Q: What is the target, and where does the binder sit on it?

A: It is a bacterial HicB family antitoxin from a type II toxin-antitoxin system. The site spans the strands of its sheet, the face of a helix and an extended stretch near the C-terminus. All structures and effects described here come from computation, with no experiment behind them.

Q: The target sequence is: MQYTMVTEKSPGNYAAYAPDLPDCIATGATREETVWEMRRALAFHVESLREHGEPVPEPRCIATMVNVAAHARSIDHLVLQTRIESVAYRGK

The starting design, an 88-residue minibinder, is: SYEPVKAKIDATAEPKDDGTLQVKVNVIAKDEVDMVVVKLEIRGKTFNLFPFFGEKEKKYEKVGGEDIIIIERTVNIPFSAFLPALNQ

Backbone model:
Amino acid sequence: MQYTMVTEKSPGNYAAYAPDLPDCIATGATREETVWEMRRALAFHVESLREHGEPVPEPRCIATMVNVAAHARSIDHLVLQTRIESVAYRGK
Amino acid sequence: SYEPVKAKIDATAEPKDDGTLQVKVNVIAKDEVDMVVVKLEIRGKTFNLFPFFGEKEKKYEKVGGEDIIIIERTVNIPFSAFLPALNQ
């Protein structure tokens, strides 16, 4: 099973999401590490969905590079209100 | 596969003027911790951040005769990474 991943450079790390599971976020110090991190994150998330009887989205997104000739504008501020919960895990 | 372990976790998220969400995770544990799921709720949508930790990030210390593991991680996530789920 293969999901499309999108990576983005950020200060101090790369960040990634999967368009078919966009609530799953991974980070890494390099692009290669981020691919590895996302693979493990997606595997964990899919297993969790199955264990809770939730549907696992089919991989439907395809990423394509397109050429454009246009000026880019900066993205406006996103005002975030966040709540945080966390759980720690170890490998079996 | 992974199993839950007991740990003290302190996680914070701070929006920055450069268009990123800065997430800091501090973990204190008596057992090995290889990964934390940080659940962020943004505009009513839940996001799962999965920091996996390597040995280089783990500090092993003795406190009161007990061995503990300390992990500190800071990651910066561009706001654009949240938009696909927020726009659904």

What happens with E32Q, K39S and F52L in the binder?

A: Predicted affinity is essentially unchanged, so the parent sequence stays. Q32, like E32, only grazes the target. S39 keeps the backbone hydrogen bond to target E85 but loses the lysine's packing there. On the target helix, F52 lies against E37, R40 and A41, whereas L52 shifts toward G28, E33 and W36 while still touching E37.

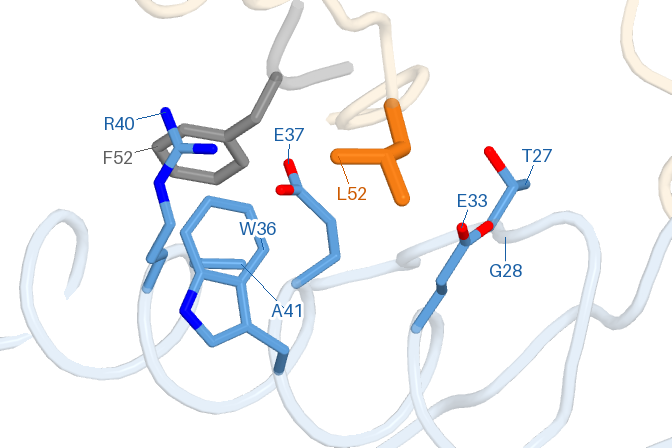
F52L near target E33, W36, E37, R40 and A41, with the old side chain gray, the new one orange and target residues blue. Dashes in these pictures mark polar contacts in a single prediction; only those that persist from model to model count as bonds in the text.

Q: What about A13S with F50Y?

A: This variant is a better predicted binder and becomes the parent sequence. S13 hydrogen-bonds to target T82, which alanine hardly reaches. Y50 keeps the ring against target C24, A41 and F44, and adds packing and a hydrogen bond with H45. Both replacements put a hydroxyl beside a polar partner, so either may contribute.

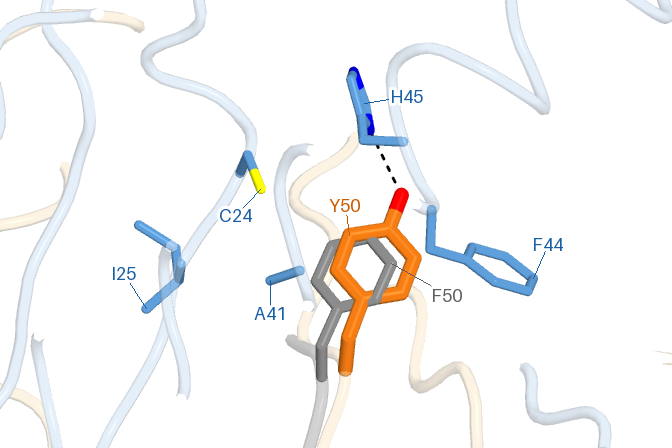
F50Y with target C24, A41, F44 and H45.

Q: And E41Q, K45R and P78Y?

A: Predicted affinity decreases, and the parent sequence is kept. The variant cannot be placed reliably, so only the old contacts offer clues. Glutamine would give up the salt bridge from E41 to target R83, and tyrosine may be too bulky where P78 meets target E8 and S10. K45 has no consistent target contact.

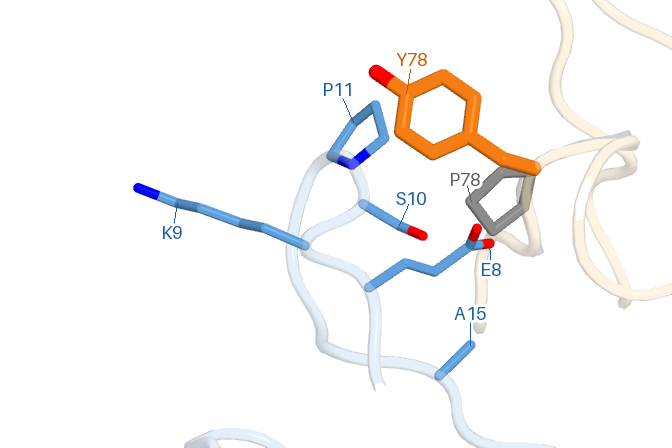
P78Y with target E8, S10 and P11.

Q: How do N48F and F79D fare?

A: Predicted affinity increases, and both are carried forward. Binder position 48 lies in a strand whose backbone hydrogen-bonds to target D23 and I25. Phenylalanine preserves that pairing and adds a ring against target H45. D79 still touches target L78 and L80, as F79 does, and gains a hydrogen bond to the L78 backbone. The pair alone cannot show which matters more.

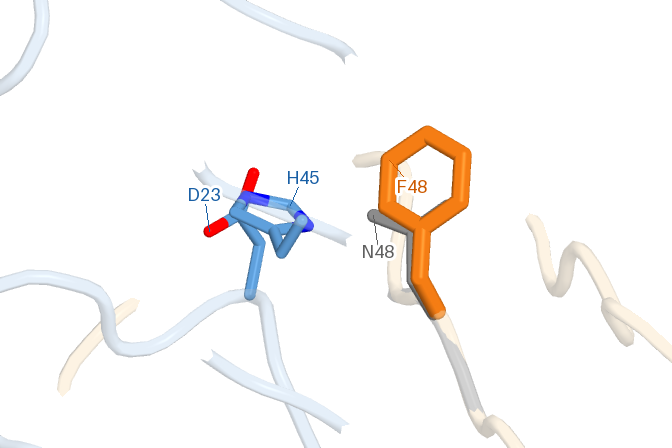
N48F with target D23 and H45.

Q: What do V33N, V37I and L83E do?

A: They make a far poorer predicted binder and are not kept. No trustworthy complex emerges. In the parent sequence, V33 touches target A88, V37 sits against target F44 and Y89, and L83 meets target L78. Three hydrophobic contacts are altered at once, with no way to single one out.

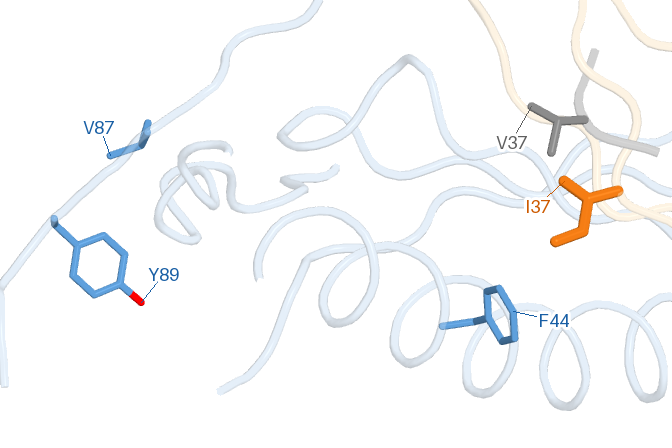
V37I with target F44, V87 and Y89.

Q: What about V5A and P84V?

A: Predicted affinity holds level, and the parent sequence stands. A5, in a binder loop, retains the backbone hydrogen bond to target A88 and contact with Y89 and R90, losing only the packing against A88. V84 touches target P22 as well as the proline's partner, Y17.

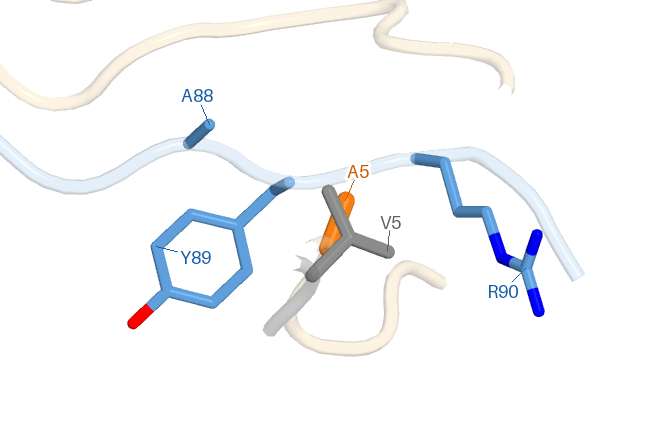
V5A with target A88, Y89 and R90.

Q: And T46Y with V75T?

A: The result is a poorer predicted binder, which is set aside. Position 46 only brushes target D23 with either side chain. T75 keeps the valine's contact with target T27 and adds a hydrogen bond. Elsewhere, binder A11 and V38 lose contact with target I84, and binder D18 loses its bond to target H77, which may outweigh the gain.

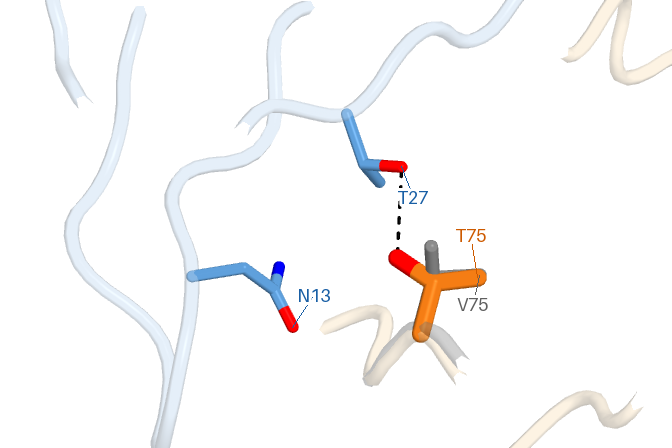
V75T with target N13 and T27, the old binder laid onto the new pose.

Q: What comes of V37I with F48N?

A: Predicted affinity decreases, so neither is adopted. I37 makes the same contacts as valine, with target F44, V87 and Y89. N48 keeps the strand pairing and adds a hydrogen bond to the backbone of target D23, but no longer covers H45. That missing ring contact is a plausible cause.

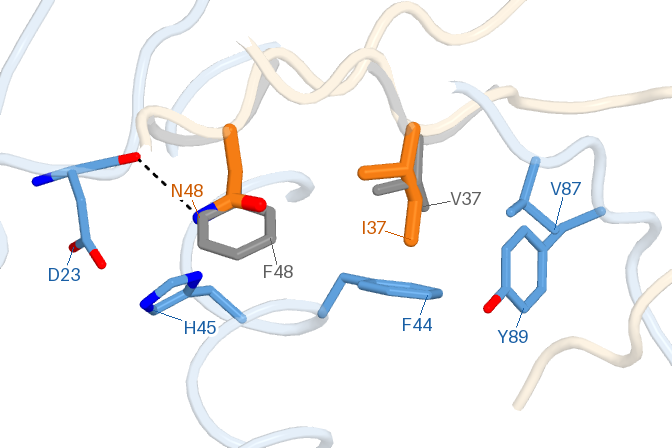
V37I and F48N with target D23, F44, H45 and Y89.

Q: And F48N alongside M35L and K39T?

A: This too is a poorer predicted binder, leaving the parent sequence in place. L35 matches methionine against target F44 and Y89, while T39 keeps only the backbone bond to target E85. N48 again leaves target H45, a loss shared with the previous variant that strengthens the case for phenylalanine.

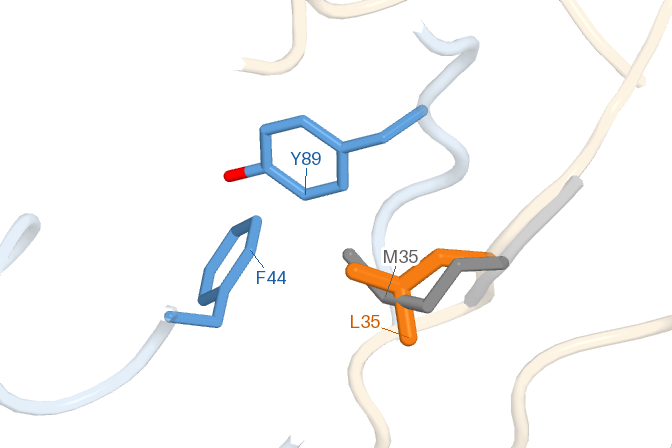
M35L with target F44 and Y89.

Q: What about S13A and F48H?

A: Predicted affinity decreases, and the pair is dropped. A13 touches target T82 but cannot form the serine's hydrogen bond. H48 retains both the strand pairing and contact with target H45. The lost bond, the smaller and more polar ring, or both could be responsible.

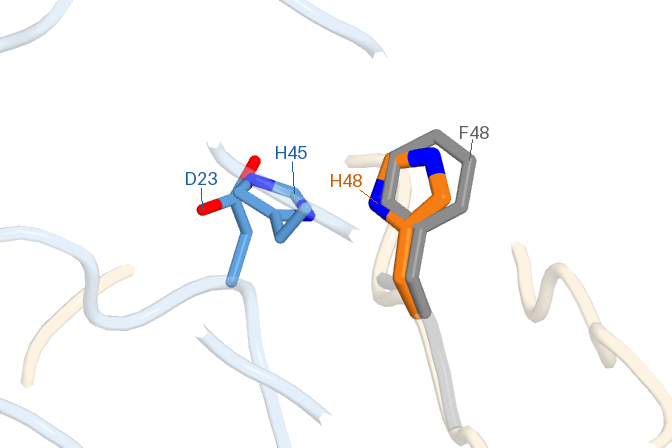
F48H with target D23 and H45.

Q: How about F48L with F52L?

A: Predicted affinity decreases sharply, and the parent sequence remains. The variant has no dependable placement. It removes two rings from the target helix, F48 at H45 and F52 at E37 and R40. Since L52 is tolerated in the first variant, suspicion falls on L48 or on losing both rings together.

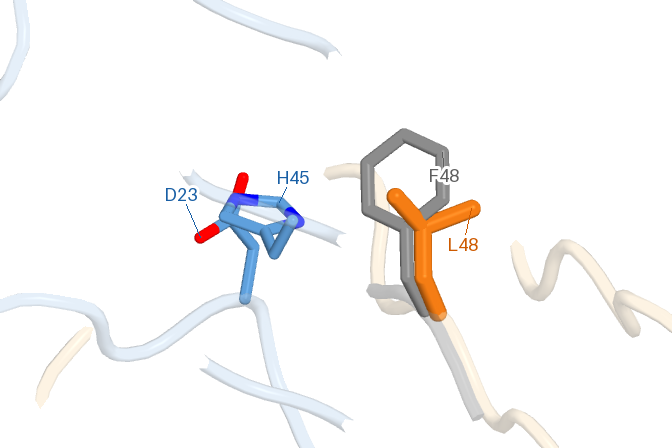
F48L with target D23 and H45.

Q: What happens with V37I and P51L?

A: This is a better predicted binder and the new parent sequence. I37 keeps the valine's contacts with target F44, V87 and Y89. L51 just grazes target T27, where proline has no consistent contact. Its neighbours gain, however: binder Y50 recovers a backbone hydrogen bond with target I25, and binder F52 regains target A41. Proline fits poorly in a strand, so removing it may improve the pairing, though no variant isolates this.

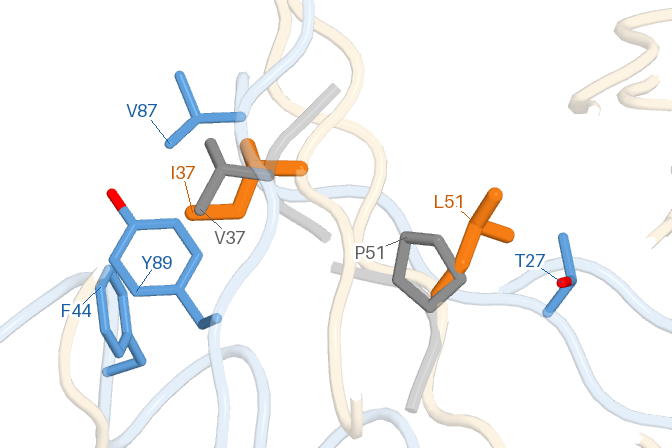
V37I and P51L with target T27, F44, V87 and Y89.

Q: And S1Q, P4V and I77M?

A: Predicted affinity barely moves, so they are not retained. Q1 makes the same backbone bond to target K92 as serine, V4 adds target V87 to the proline's contact with Y89, and M77 rests on target I25 as isoleucine does. The main contacts survive, and the additions bring no evident benefit.

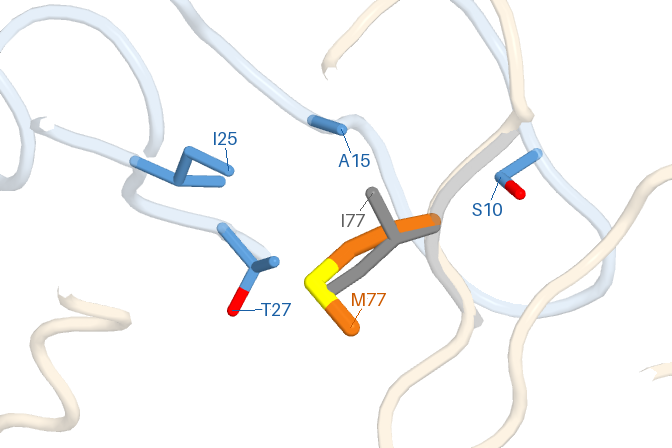
I77M with target S10, A15, I25 and T27.

Q: What about V5A, V33N and T46I?

A: Predicted affinity increases, and all three enter the parent sequence. A5 keeps its backbone bond to target A88 and contact with Y89 and R90, but both A5 and N33 give up the close packing their valines have with A88. I46, like threonine, scarcely reaches target D23. Binder F82 gains contact with target I25, but the contacts do not clearly explain the improvement.

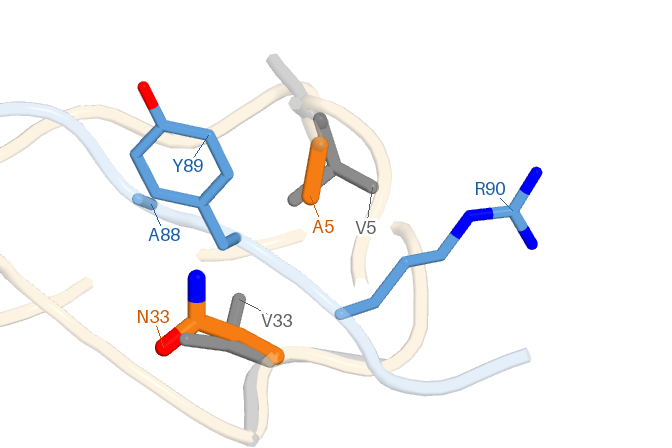
V5A and V33N with target A88, Y89 and R90.

Q: How do K39I and P84V fare?

A: The variant is a comparable predicted binder, and the parent sequence is unchanged. I39 loses the lysine's salt bridge to target E85 but keeps the packing and backbone bond, suggesting that the charge is dispensable. V84 trades target Y17 for P19 and P22.

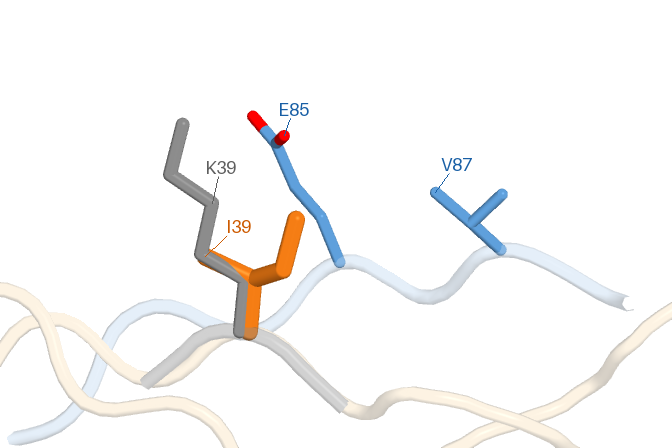
K39I with target E85 and V87.

Q: And K39I and P84V together with L83E?

A: Again predicted affinity is about level, and nothing is carried forward. I39 and V84 behave as before. L83 now only skims target L78, and E83 makes no consistent contact. Glutamate is therefore tolerated here, and as V33N and V37I are already in the parent sequence, the earlier setback with these three seems to depend on the surrounding sequence.

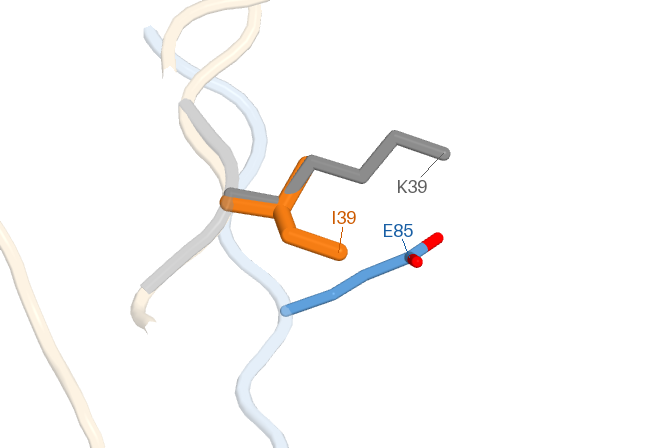
K39I with target E85.

Q: What do K30E and K56E do?

A: They give a much poorer predicted binder and are discarded. The complex cannot be modelled with confidence. Neither loop lysine has a consistent target contact, so contacts offer no explanation. Reversing two charges might disturb the binder's fold or its overall electrostatics.

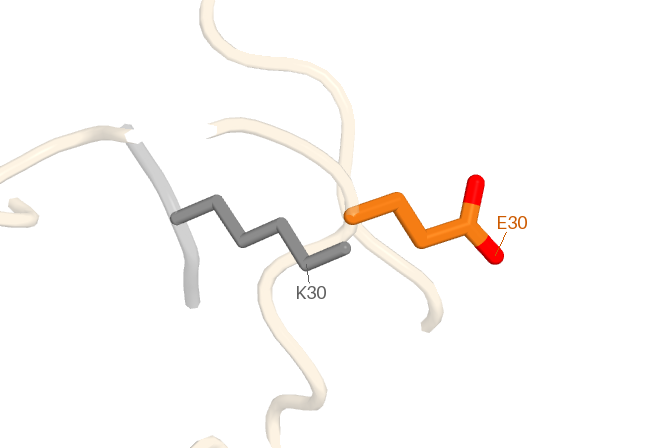
K30E, with the variant laid onto the earlier design's pose and no target residue close enough to draw.

Q: And L49K, D79M and L83F?

A: Predicted affinity decreases steeply, and the parent sequence is kept. The variant finds no reliable position on the target. L49 lies against target I25, a hydrophobic partner that probably suits lysine badly. D79 and L83 only brush the target loop around L78, but a contribution from their replacements cannot be excluded.

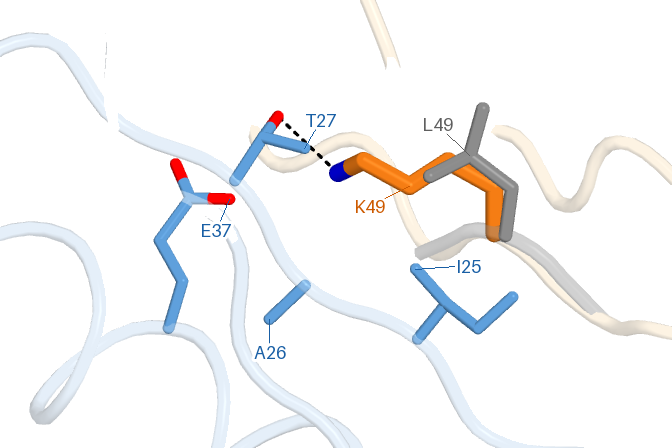
L49K with target I25, A26, T27 and E37.

Q: Which design is best overall?

A: The one carrying V5A, A13S, V33N, V37I, T46I, N48F, F50Y, P51L and F79D. It is a far better predicted binder than the start, with a confidently modelled interface.

Its sequence is: SYEPAKAKIDATSEPKDDGTLQVKVNVIAKDENDMVIVKLEIRGKIFFLYLFFGEKEKKYEKVGGEDIIIIERTVNIPDSAFLPALNQ

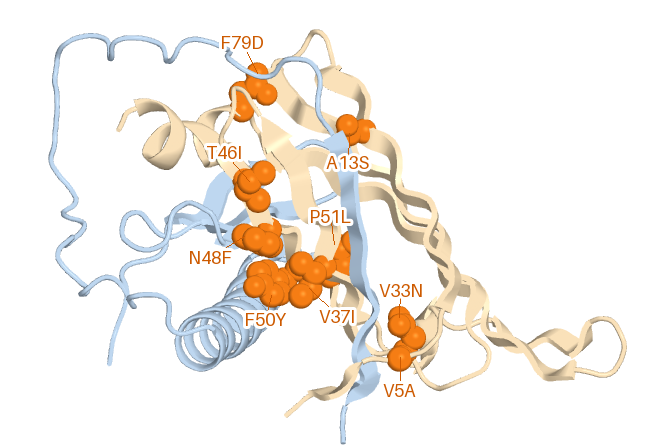
The whole final complex, with the target pale blue, the binder pale orange and side chains that differ from the start as orange spheres.

Q: What does this target want from a binder?

A: The predictions favor backbone pairing along two target edges: binder residues 1 to 5 and 34 to 41 with the stretch from R83 to K92, and binder 48 and 50 with D23 and I25. They favor aromatic side chains against the target helix, with F48 at H45, Y50 touching F44 and hydrogen-bonding to H45, and F52 near A41. Hydrophobic binder residues 35 and 37 cover target F44 and Y89, while 47, 49 and 77 cover target I25. The best design also keeps a serine at 13 for target T82 and a glutamate at 41 for target R83.

Binder positions 5, 39 and 84 appear more forgiving. The predictions argue against replacing F48 with a smaller or more polar residue, and more tentatively against proline at 51, a charge at 49, a bulky ring at 78, or making both 30 and 56 acidic. Because every variant combines replacements, each of these preferences is an inference.